# Designing a minibinder against a Haloferacaceae MYM-type domain-containing protein

Target sequence: MPLSEYTGQSPLGNEDATVVRVVPHRLWQPGQTRTEACTNCGEELVLSEEHLLVVLEERGTRTRRYFSEESCIRAWLGEEKQD

Starting binder: LNIRARRRNGIFFFFVLADSGKRYYFVVELDPDYIAGSPAFAIRQYRYSTGEELGLPFYLEALPEYLNLSDKEKERLFRRTVREIFRAQQ

All structures and outcomes here were computed, with each change's effect inferred from a model's assessment of the interface rather than measured.

## The second helix and target W28

The first candidate changed E to R at position 84, and predicted affinity stayed about level. In the binder's second helix, E84 had hydrogen-bonded to target W28 and rested against W28 and P30. Arginine kept only the W28 packing. New contacts elsewhere, including a salt bridge from binder D31 to target R21, may have offset the losses. The starting design remained the incumbent.

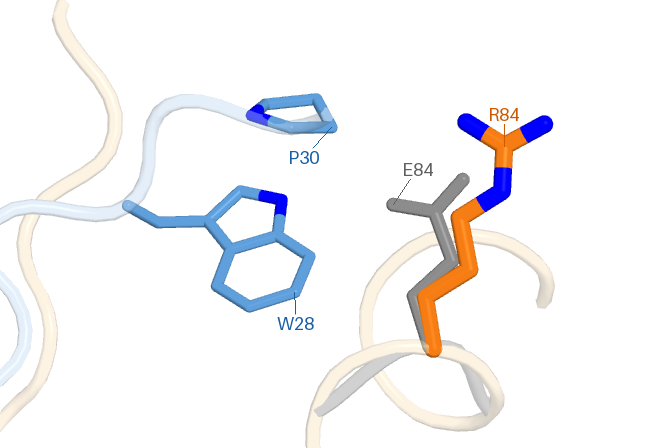
E to R at position 84 beside target W28 and P30, with the old side chain gray, the new one orange and target residues blue. The close-ups each come from a single predicted structure, whose polar contacts are dashed; the description keeps to bonds found in a majority of the models.

Next came A to L at position 36, L to N at 60 and E to A at 84, which together underperformed in silico. Binder L36 touched target R62 just as alanine had. However, N60 gave up leucine's contact with target P30, and A84 lost both P30 and the hydrogen bond to W28. Thinner coverage of this patch is a plausible cause.

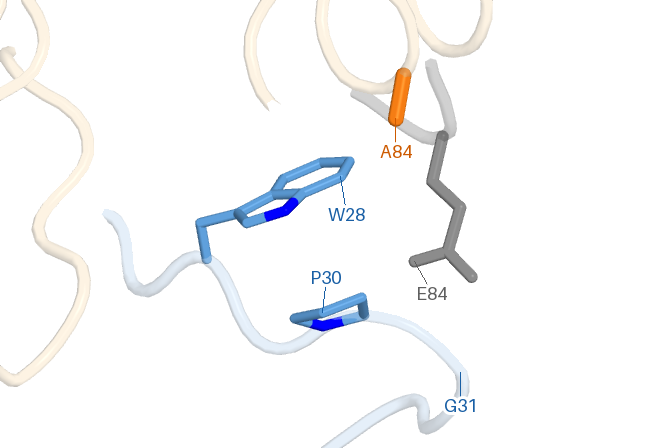
E to A at position 84, with target W28, P30 and G31.

Changing I to D at position 85 was predicted to diminish binding sharply. Binder I85 had lain against target W28, and with aspartate the model could not place the binder reliably. Pressing a charge against an aromatic ring, away from water, was probably costly.

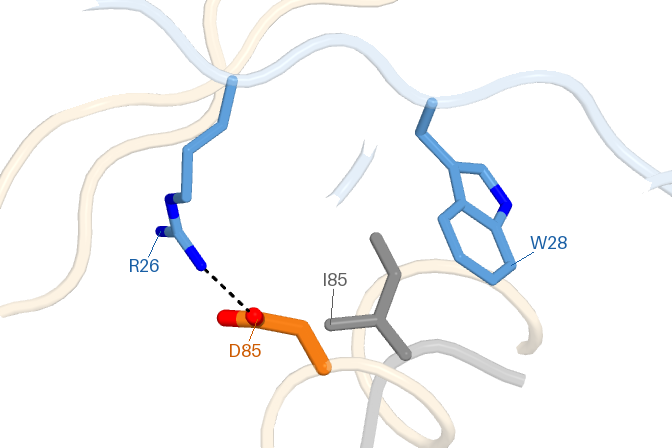
I to D at position 85, with target R26 and W28.

## The binder loop facing the target's strands

With A to M at position 36, the modelled interaction was essentially unchanged. Alanine had touched only target R62, while methionine also reached V20 and R21 and made a backbone hydrogen bond to R62. The extra contacts did not earn it a place.

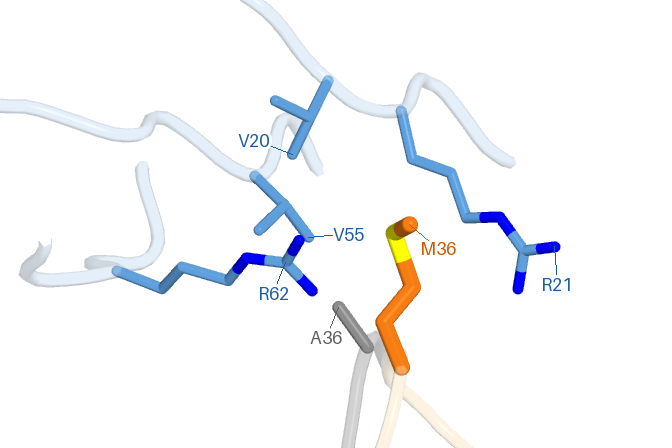
A to M at position 36, with target V20, R21, V55 and R62.

The next candidate combined A to D at position 36, L to P at 63 and T to V at 81. Predicted affinity increased greatly, and this became the incumbent. Binder D36 traded R62 for contact with target V55 and a salt bridge to R64. In the helix, V81 replaced threonine's hydroxyl with a methyl group and touched target P30 as well as W28. Position 63 had no consistent target contact before or after. Both charge pairing and added nonpolar contact could have helped, but this candidate could not separate them.

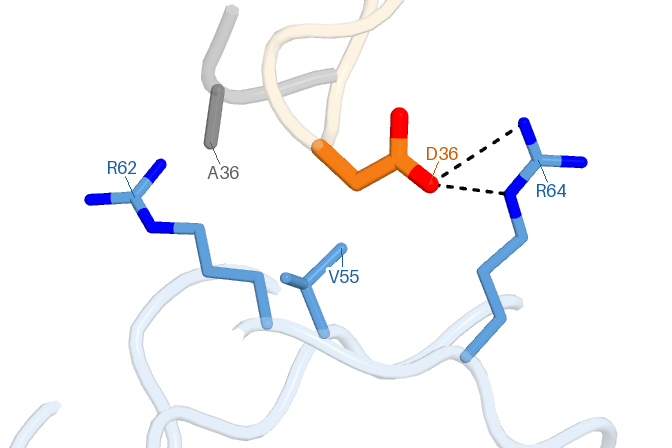
A to D at position 36, with target V55, R62 and R64.

The modelled interaction became much weaker with S to N at position 38, E to H at 61 and E to D at 84. Binder S38 had hydrogen-bonded to target R64, which asparagine only grazed. H61 still touched target L27 but lacked glutamate's salt bridges to target R34 and R64. The shorter D84 kept its W28 packing while losing P30 and the hydrogen bonds to W28 and the G31 backbone. Any of these losses could have contributed.

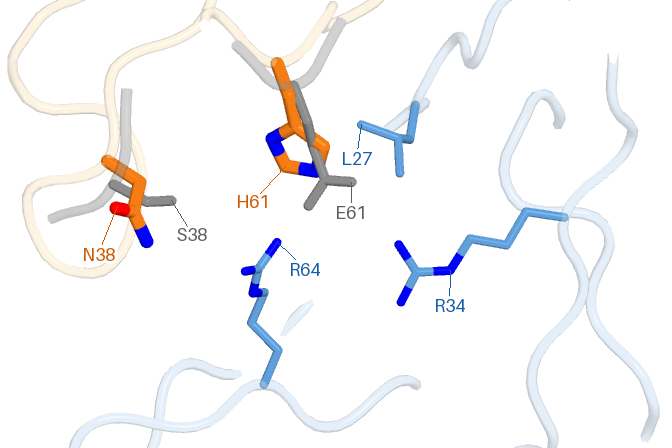
E to H at position 61 and S to N at 38, with target L27, R34 and R64.

Substituting Y to F at position 34 decreased predicted affinity. The binder's ring still lay against target H25, but without the hydroxyl its hydrogen bond to H25 disappeared, as did the bond from binder S38 to target R64. The hydroxyl probably helped position the loop.

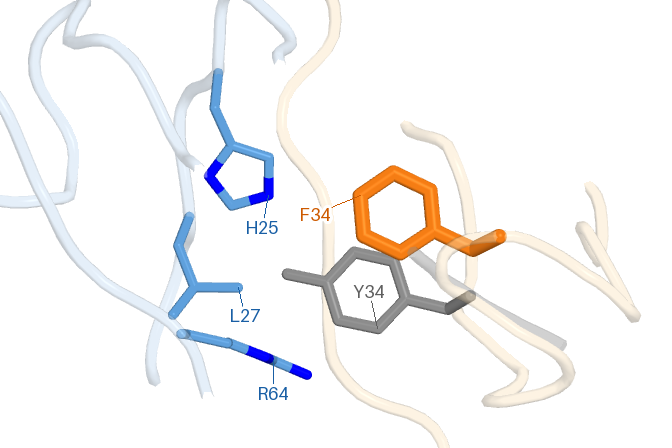
Y to F at position 34, with target H25, L27 and R64.

A candidate carrying I to P at position 35 outperformed the incumbent in silico and replaced it. Isoleucine had touched target R21, V23, H25, L53 and V55, whereas proline sat mainly on V23 and L53. Meanwhile, binder D33 gained a backbone hydrogen bond to target R21, and binder Y59 met H25. Proline restricts the backbone, so it may have held the loop in a favorable shape despite its smaller footprint.

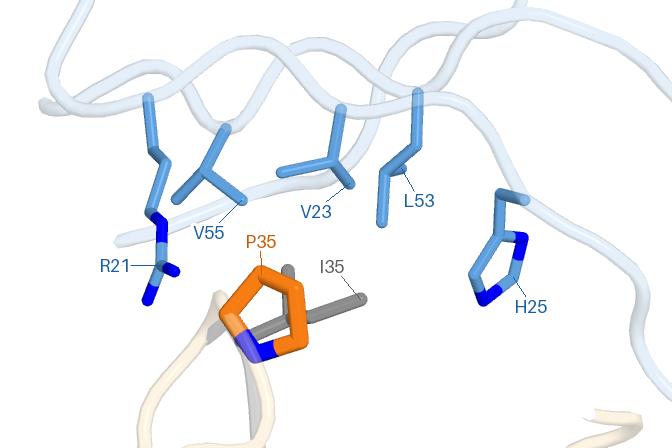
I to P at position 35, with target R21, V23, H25, L53 and V55.

Changing D to N at position 33 was predicted to boost binding, and the substitution was carried forward. Both residues made the same backbone hydrogen bond to target R21, so the contacts did not explain the gain.

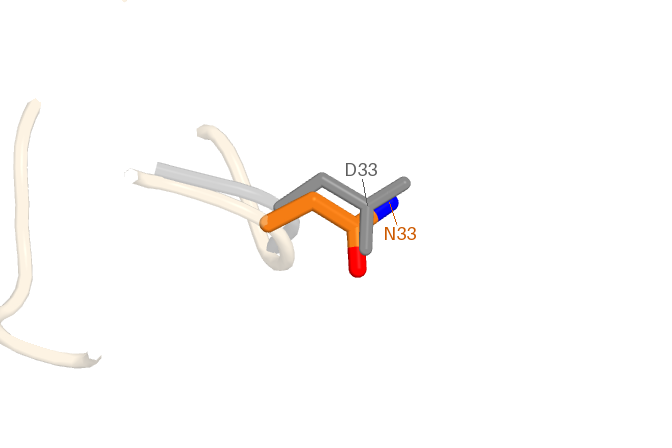
D to N at position 33, with no target residue close enough to be drawn.

## Contacts around target R21 to R26

Predicted affinity hardly moved with L to M at position 56. In this binder loop, either side chain nestled against target P24, H25, R26 and E50, with a backbone hydrogen bond to R26. The similarly sized nonpolar residues seemed interchangeable, and leucine stayed.

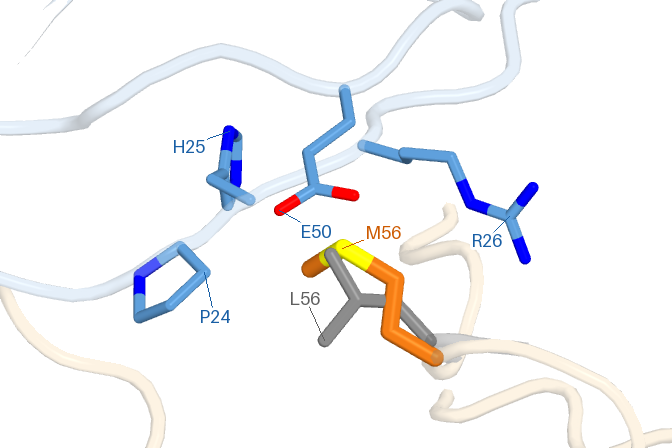
L to M at position 56, with target P24, H25, R26 and E50.

With P to D at position 35, predicted affinity fell steeply. Aspartate abandoned proline's contacts with target R21, V23 and L53 and formed a salt bridge to R64. Binder D36 lost its own bridge to R64 and its contact with V55. The new acid apparently displaced its neighbor while leaving a nonpolar patch uncovered.

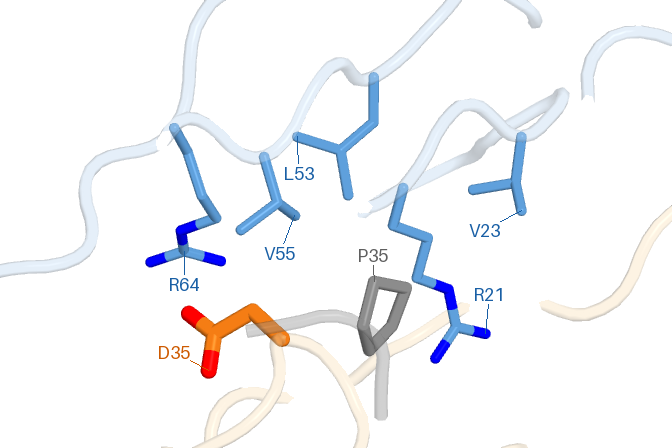
P to D at position 35, with target R21, V23, L53, V55 and R64.

## The paired strand and neighboring helices

Combining F to S at position 58, Y to V at 59 and A to V at 88 made the modelled interaction far weaker. Binder F58 had spread across target R26, W28 and S48, while serine merely brushed R26. V59 preserved the backbone pairing with target R26 and W28 but touched L27 instead of H25. V88 still contacted W28. Strand pairing alone appeared insufficient, with the lost aromatic rings as likely suspects.

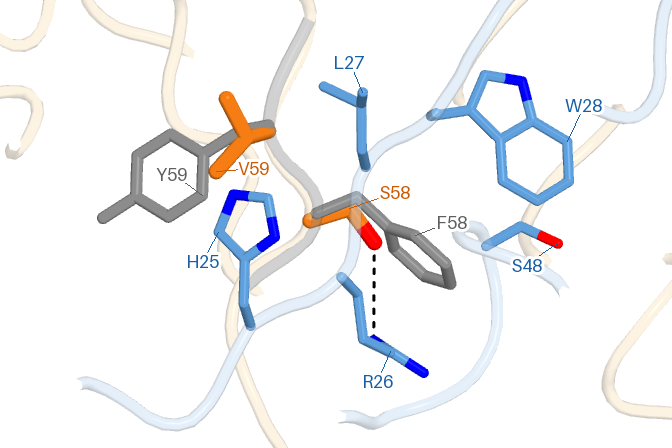
Y to V at position 59 and F to S at 58, with target H25, R26, L27, W28 and S48.

The candidate with L to E at position 60, Y to W at 66 and I to V at 85 underperformed badly in silico. Binder E60 still met target P30, W66 made fuller contact with P30 than tyrosine had, and V85 stayed on W28. However, binder E84 lost P30 and the G31 backbone, and Y34 lost its packing with target H25. A charge beside P30, crowding by tryptophan or a looser fit at 85 could each have been responsible.

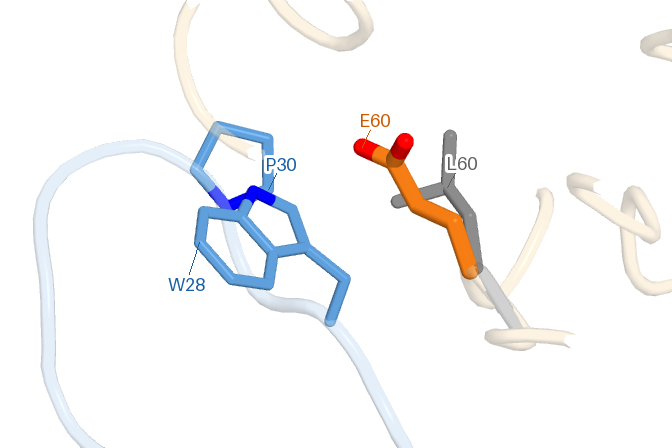
L to E at position 60, with target W28 and P30.

## Binder position 36 and target R64

Reverting D to A at position 36 was predicted to diminish binding. Alanine touched target R64 but lost the salt bridge and the V55 contact, while binder N33, Y34 and P35 each shed contacts too. This isolated substitution supported a real contribution from D36 in the model.

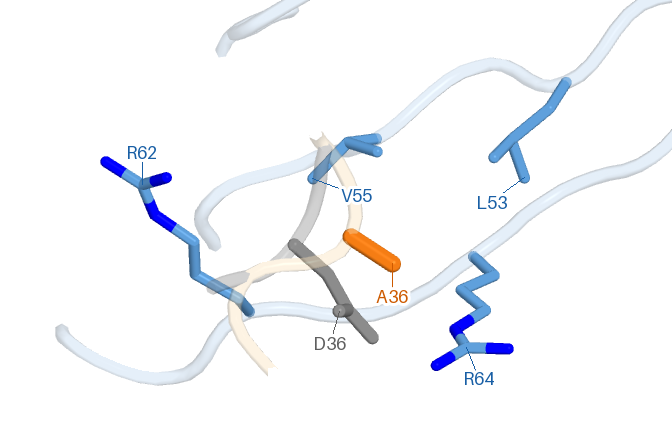
D to A at position 36, with target L53, V55, R62 and R64.

Predicted affinity decreased drastically with N to E at position 33, D to E at 36 and I to W at 85. No dependable binding arrangement emerged to compare with the incumbent's contacts at target R21, V55, R64 and W28. Glutamate kept the charge at 36 but lengthened its reach, and tryptophan may have crowded W28, though the cause remained unresolved.

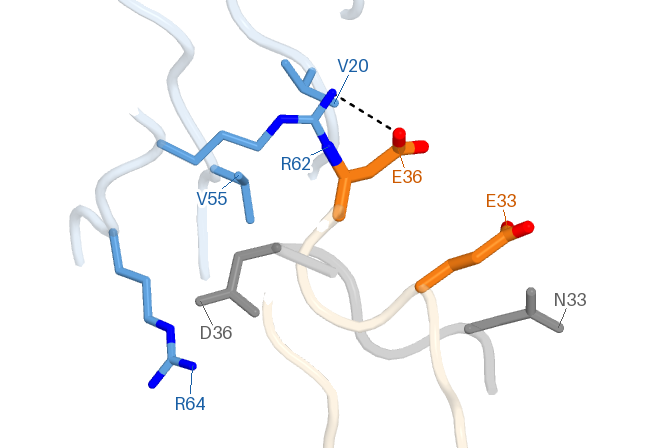
D to E at position 36 and N to E at 33, with target V20, V55, R62 and R64.

Another candidate, with D to Y at position 36, F to W at 58 and E to I at 84, also greatly underperformed in silico. Its placement was too uncertain to assign contacts. It removed the acids that had bonded to target R64 and W28 and enlarged the ring beside R26, any of which might have disturbed the fit.

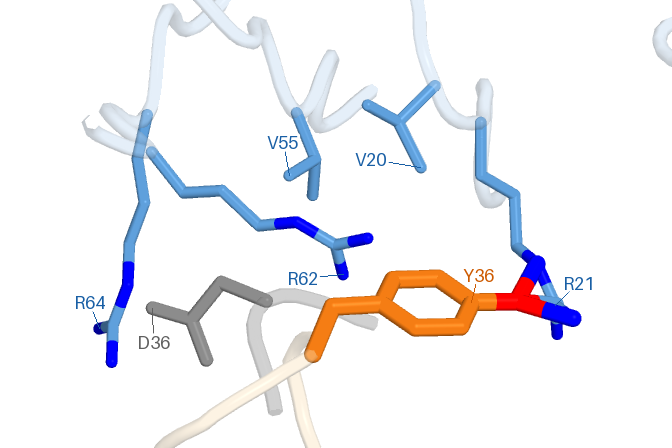
D to Y at position 36, with target V20, R21, V55, R62 and R64.

## What this target wants from a binder

The best design carried D to N at position 33, I to P at 35, A to D at 36, L to P at 63 and T to V at 81. Its interface was confidently modelled, and its predicted affinity far exceeded the starting binder's.

Final binder: LNIRARRRNGIFFFFVLADSGKRYYFVVELDPNYPDGSPAFAIRQYRYSTGEELGLPFYLEAPPEYLNLSDKEKERLFRRVVREIFRAQQ

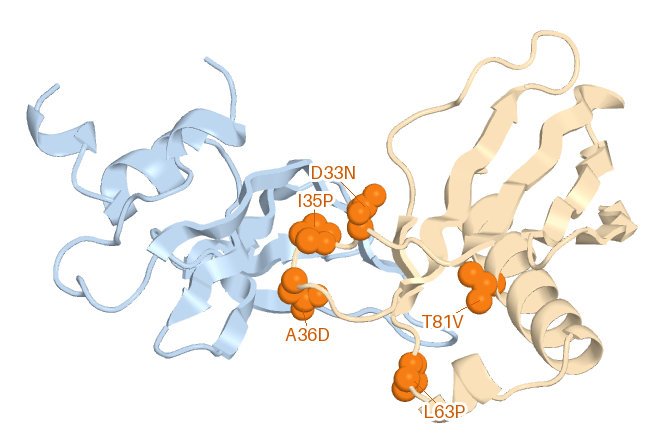
The final complex, with the target pale blue, the binder pale orange and side chains that differ from the start as orange spheres.

The predictions favor a binder strand that pairs with target R26 and W28 through the backbone of position 59. Around it, they favor largely nonpolar coverage of target W28 and P30 by binder F58, L60, V81, I85 and A88, with leucine or methionine at 56 beside target P24 to R26. Binder E84 adds hydrogen bonds at the edge, although arginine was tolerated there in the starting design.

In the loop, the predictions favor asparagine at 33, tyrosine at 34 for target H25, proline at 35 over target V23 and L53, and aspartate at 36 for target R64. Binder S38 and E61 also engage R64, though they were changed only in combination.

They disfavor aspartate at the nonpolar positions 35 and 85, removing the hydroxyl at 34, and returning to alanine at 36. Larger aromatics at 36, 58, 66 and 85 appeared only in poorly performing combinations, so they warrant caution without being individually ruled out.